# Designing a minibinder against an HPt domain

The binder covers a mostly helical surface of an HPt domain-containing protein, where exposed hydrophobic side chains lie among charged ones. The starting design is a minibinder of 67 residues. All structures and binding outcomes here come from computation, and none has been measured.

Target sequence: MEQHYKLIRVRELADNDEEFVATLVGAFLEEVPEDAERLKKAVADKNYFEAYQAAHKMKPTIDLFELGVLDILIEVQDWGKFEKKEMDITNQLHTVLTAVENTVNEMKLDFNL

Starting binder: MKNRDKRRKSDDLIEGAPISDVIFLARFIRRIRRSIEKNGKLSESEQKIYNKAKRIYKRLKKRLKEQ

Structure prediction before any mutation:
Amino acid sequence: MEQHYKLIRVRELADNDEEFVATLVGAFLEEVPEDAERLKKAVADKNYFEAYQAAHKMKPTIDLFELGVLDILIEVQDWGKFEKKEMDITNQLHTVLTAVENTVNEMKLDFNL
Amino acid sequence: MKNRDKRRKSDDLIEGAPISDVIFLARFIRRIRRSIEKNGKLSESEQKIYNKAKRIYKRLKKRLKEQ
């Protein structure tokens, strides 16, 4: 059984209220794909500040839903935050974007969206 | 009493299990608030969810302040 995200912490936060859990999943689906696209564009444009802002905004949600890529997302964040011009962040970015895409697809199946 | 001449804000924000949760809930609440401004009132079920989000948010923020 593959799972690209987890609801353990989301359920704890929601006091096991499954209607509230579903609503928080909806919030993920509304916000995280936009943030991921912002991050993708920022890295492509070498807009370090935008990449930092997009990655930084994504951290709480990636952490809460446990996509398993928080450390990698922080690498992308820090590439932007510290303007690490010598670093090729392409693989780390791809890993984050793939995790988001897989999570979005799995959430839509799990919640019949 | 009070803080001294120096204080370390970043120490408070870096630590604590619920920081991610607080930030996520703040954005969730803000998104609902923007929807009300554009679309009007919430349904009864949406209002229940909104009120629950605010209660959880307040609880987590209190926990962070007490650390």

Each trial edits the parent sequence, meaning the best design so far. Residues belong to the binder unless they are assigned to the target.

## Trial 1

D21M and R59N replace two salt-bridging residues. D21 pairs with target R9 and touches target L13, while R59 pairs with target D15. The prediction is a large loss in affinity. No reliable pose emerges, perhaps because methionine crowds position 21 or asparagine cannot replace the bridge at 59.

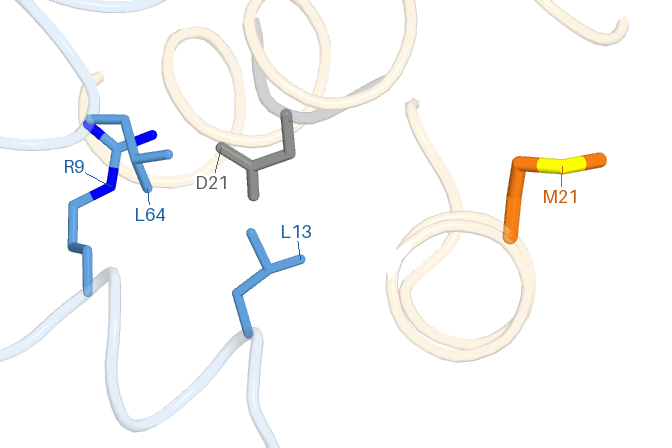
D21M on the parent's pose, with the old side chain gray, the new one orange, and target R9, L13 and L64 blue. Only one of the repeated predictions is pictured each time, with dashes for its possible hydrogen bonds; the text goes by what most predictions agree on, which may be fewer bonds.

## Trial 2

The edits are S20R and I56Y. S20 touches target P60 and hydrogen-bonds to target D63, while I56 rests on target L13 and F20. The modelled interface is far worse than the parent's, with no dependable pose. A long cation may suit position 20 poorly, or tyrosine may overfill the space at 56.

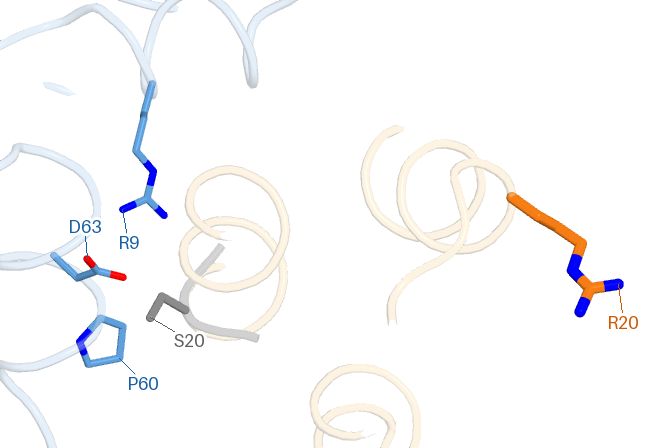
S20R on the parent's pose, with target R9, P60 and D63.

## Trial 3

Next come D5Y, D21A and R27M. D5 has no lasting contact, D21 meets target R9 and L13, and R27 lies against target K57, hydrogen-bonding to its backbone. Predicted binding increases greatly, and this becomes the parent sequence.

The pose shifts. Y5 stays free, A21 keeps target L13, and M27 grazes target K57, P60 and T61. Removing a positive charge beside that lysine may help, as may a smaller residue at 21, but their effects are not separated.

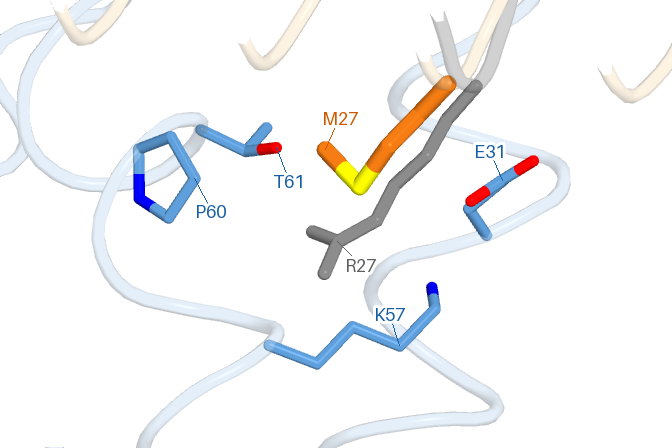
R27M with target E31, K57, P60 and T61.

## Trial 4

F28Y, R31K and R59K are all conservative edits. F28 contacts target T23, L24 and A27, R31 bridges to target E30 and E31, and R59 holds target D15 and the backbone of target L13. What follows is a severe impairment of predicted binding.

In a shifted pose, K31 keeps both bridges, but Y28 retains only target T23 and K59 loses its partners. The added hydroxyl may suit this greasy patch poorly, and lysine lacks arginine's spread of hydrogen-bond donors.

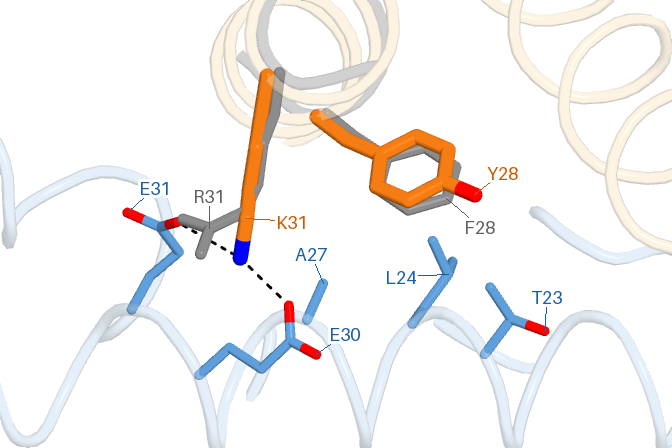
F28Y and R31K with target T23, L24, A27, E30 and E31.

## Trial 5

The edits are I14M, A21L and M27K. I14 has no stable partner, A21 sits on target L13, and M27 brushes target K57, P60 and T61. Afterwards the binder likely binds far more loosely, and its placement is uncertain. Bulk at 21 and a restored positive charge at 27 are both plausible causes.

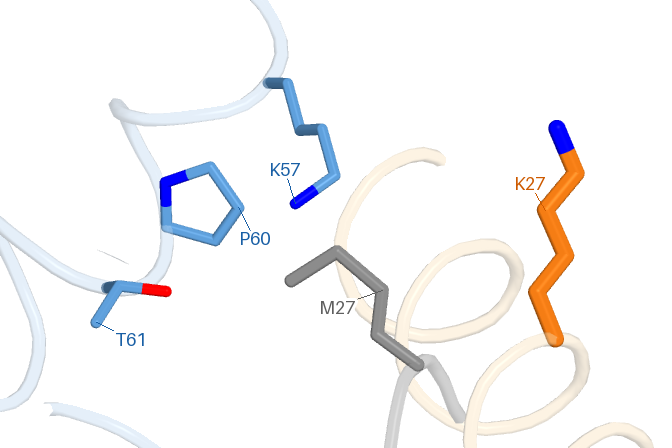
M27K on the parent's pose, with target K57, P60 and T61.

## Trial 6

This trial combines F24Y, F28M, R31F and K52R. F24 nestles among target L24, T61, L64 and F65, and F28 covers target T23, L24 and A27. R31 pairs with target E30 and E31, and K52 meets target D17 and F20.

The edits render the binder much weaker in the model, with no trustworthy pose. Altering both central rings while removing salt bridges may be too disruptive.

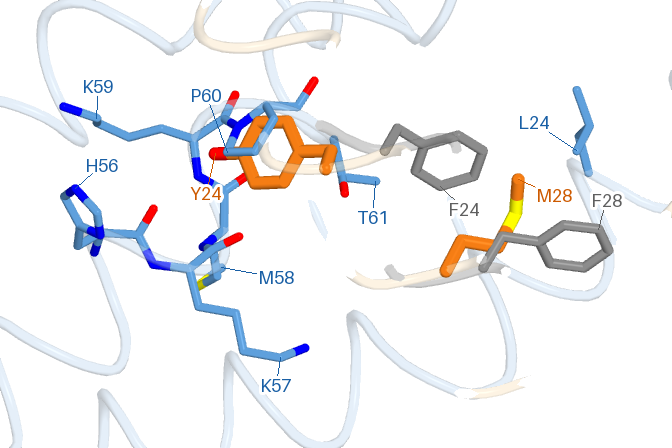
F24Y and F28M on the parent's pose, with target residues including L24, K57, P60 and T61.

## Trial 7

Here we have N3P, S20H, L60T and R63Q. N3 and R63 make no lasting contact, S20 meets target P60 and D63, and L60 touches target L13. The prediction is a gain in affinity, and all four edits carry forward.

The pose shifts, with H20 preserving serine's contacts, including the hydrogen bond, and T60 only grazing target L13. P3 and Q63 remain free. These contacts do not explain the gain.

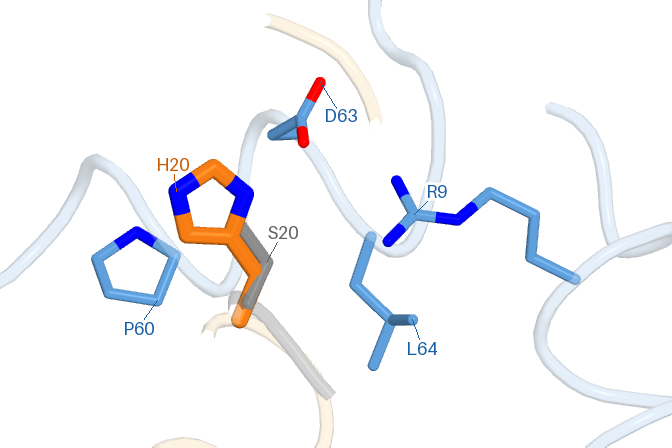
S20H with target R9, P60, D63 and L64.

## Trial 8

R31S shortens the partner of target E30 and E31, and A53R lengthens a residue resting on target F20. The computed interface is far poorer than the parent's, and no pose is convincing. Serine cannot form salt bridges, and arginine may not fit where alanine does.

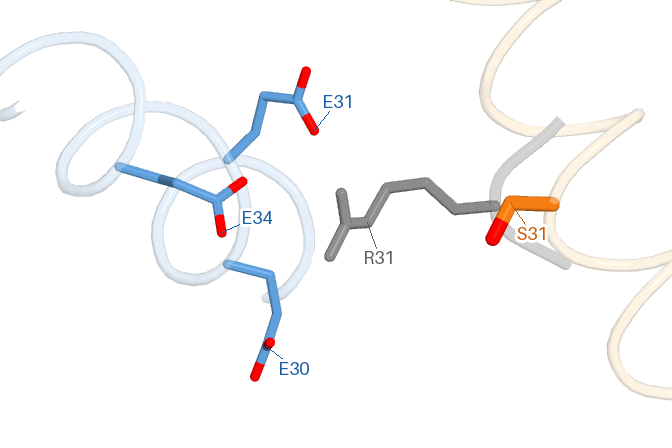
R31S on the parent's pose, with target E30, E31 and E34.

## Trial 9

The edits are D11W, F24V and R59Y. In this parent, D11 hydrogen-bonds to target Y52 and bridges to target K81. F24 fills the site around target L24 and F65, and R59 holds target L13 and D15.

Predicted binding decreases sharply, leaving no reliable pose. Valine probably underfills the hydrophobic site, and two charge pairs are removed as well.

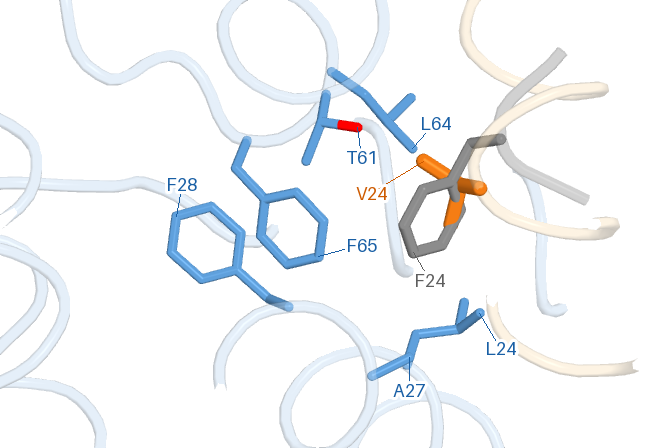
F24V with target L24, A27, F28, T61, L64 and F65.

## Trial 10

Now consider D11A, L13I and F28K. D11 meets target Y52 and K81, L13 brushes target I74, and F28 spans target F20, T23, L24 and A27. The expected result is a major impairment of binding.

The binder moves, and A11 and I13 have no steady partners. K28 bridges to target E30 but keeps only target A27 from the old patch, which F24 now also touches. The new bridge probably cannot repay the lost packing and D11 contacts.

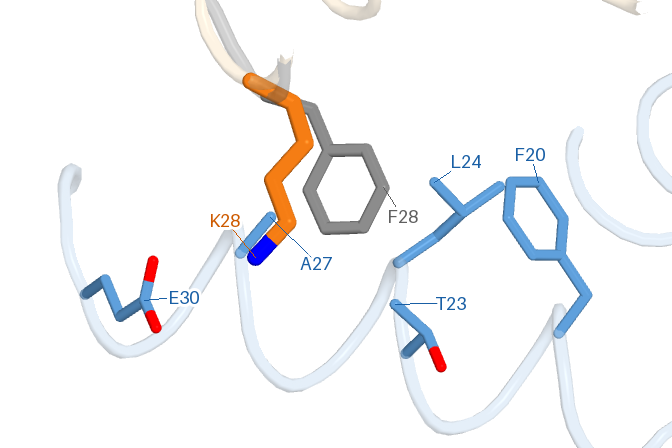
F28K with target F20, T23, L24, A27 and E30.

## Trial 11

K52G and A53I alter neighbours that lie against target F20, with K52 also bridging to target D17. The binder is predicted to bind much more loosely, without a settled pose. Glycine removes the bridge and may loosen the helix, while isoleucine may crowd the target's ring.

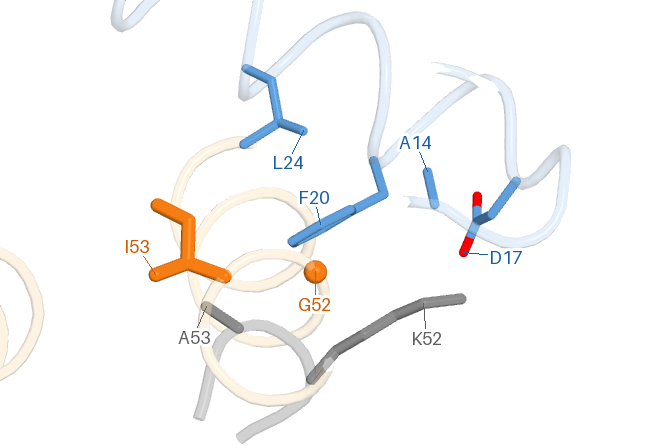
K52G and A53I on the parent's pose, with target A14, D17, F20 and L24.

## Trial 12

H20K replaces the partner of target P60 and D63, and K52I that of target D17 and F20. Together they make modelled binding far weaker, and the pose is unresolved. Like arginine earlier, lysine may be a poor fit at 20, though losing the bridge at 52 could be enough.

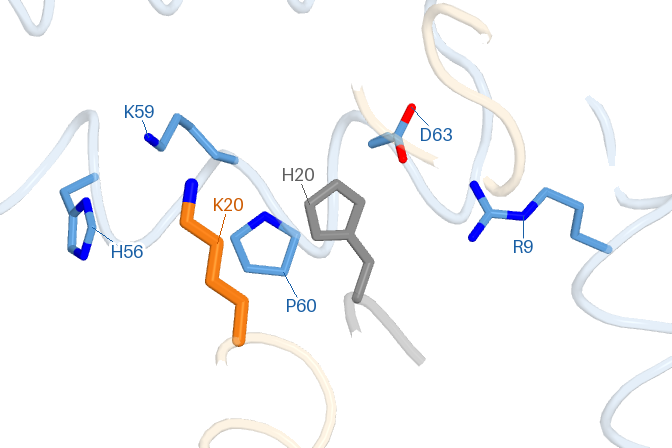
H20K on the parent's pose, with target R9, H56, K59, P60 and D63.

## Trial 13

The edits are L13Q and I14K. L13 grazes target I74, and I14 grazes target D63 and L70. The model indicates a gain in affinity, so this becomes the parent sequence.

Q13 packs against target I74 and hydrogen-bonds to target Q77, while K14 keeps the same faint contacts. D12 gains a salt bridge to target K59. Glutamine plausibly suits this edge because it offers both packing and a polar tip, although neither edit is tested alone.

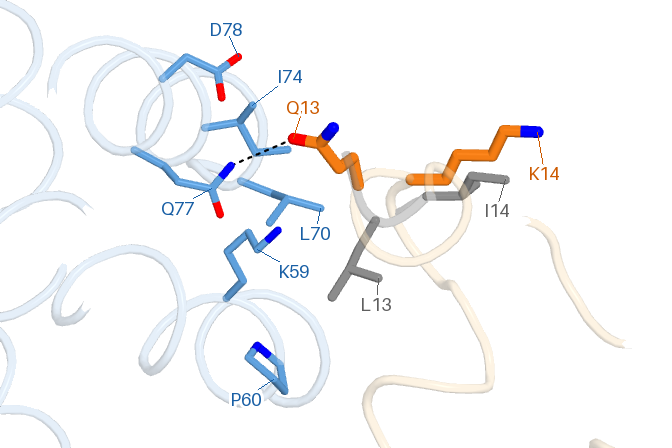
L13Q and I14K with target K59, P60, L70, I74, Q77 and D78.

## Trial 14

R31K and K38R exchange basic residues. R31 pairs with target E30 and E31, and K38 has no steady partner. The predicted interface is about as good as the parent's, which is retained.

K31 keeps both bridges and R38 stays free, so either cation seems adequate at 31. This points toward F28Y or R59K as the problem in trial 4.

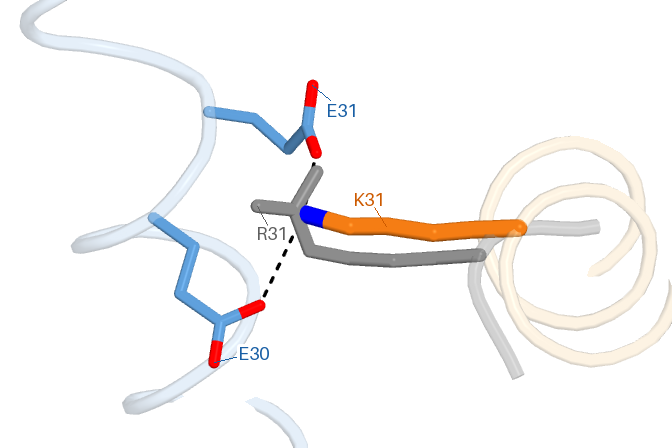
R31K with target E30 and E31.

## Trial 15

The edits are R4K, G16R and L25I. R4 is free, the loop residue G16 makes backbone hydrogen bonds to target R9 and D63, and L25 rests on target L13. Predicted binding decreases.

K4 and R16 have no lasting contacts, and I25 merely brushes target L24. Also lost are D12's salt bridge, Q13's packing on target I74 and A17's backbone bond to target R9. Glycine may permit a loop shape that supports these neighbours, though L25I could contribute.

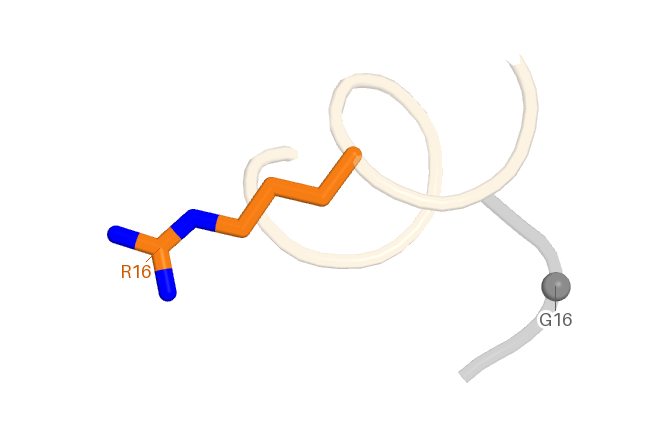
G16R with the old binder laid onto the new pose and no target residue near enough to draw.

## Trial 16

This trial combines D12E, R31K, S35E and K38R. D12 bridges to target K59, R31 bridges to target E30 and E31, and S35 and K38 are free. There is essentially no net effect on predicted binding, and the parent stays.

K31 keeps its bridges, E35 and R38 find no partners, and E12 only grazes target K59. Q13 gains a hydrogen bond to that lysine and M27 packs against target P60, while I49 loses target F20. These small changes may cancel.

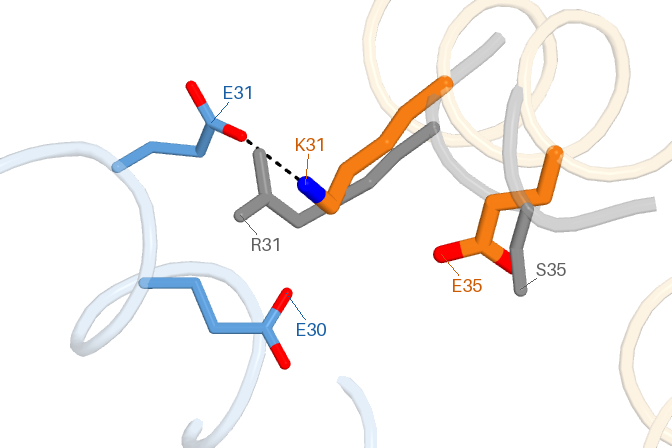
R31K and S35E with target E30 and E31.

## What this target wants from a binder

The best design comes from trial 13 and carries N3P, D5Y, L13Q, I14K, S20H, D21A, R27M, L60T and R63Q. Its interface is confidently modelled, and its predicted binding is far better than the start's.

Final binder: MKPRYKRRKSDDQKEGAPIHAVIFLAMFIRRIRRSIEKNGKLSESEQKIYNKAKRIYKRTKKQLKEQ

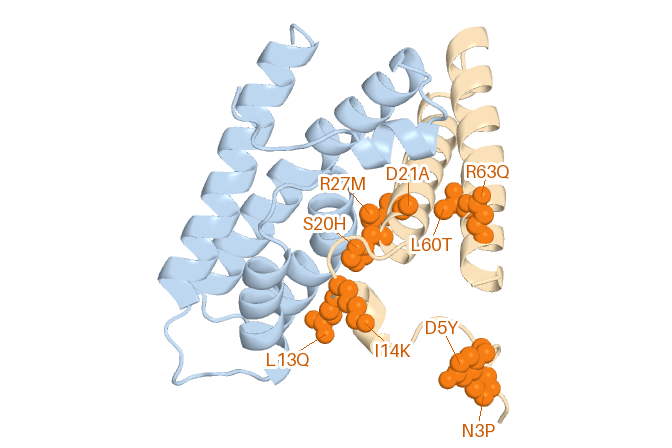
The final complex, with the target pale blue, the binder pale orange and side chains that differ from the start as orange spheres.

Because the edits come in groups, preferences at single positions are inferences. The predictions favor a hydrophobic centre, with F24 among target L24, T61, L64 and F65, and F28 across target F20, T23, L24 and A27. I23 covers target P60, while L25, I49 and I56 extend the packing over target L13 and F20. Alanine suits 21 and 53, and uncharged methionine suits 27, beside target K57.

Around that centre, they favor matched polar groups: arginine or lysine at 31 for target E30 and E31, K52 for target D17, and R59 for target D15. H20 hydrogen-bonds to target D63, Q13 reaches target Q77, and G16 lets the loop backbone meet target R9 and D63.

They disfavor replacing either central phenylalanine or G16, enlarging 21 or 53, placing long cations at 20 or 27, and giving up the salt bridges at 31, 52 and 59.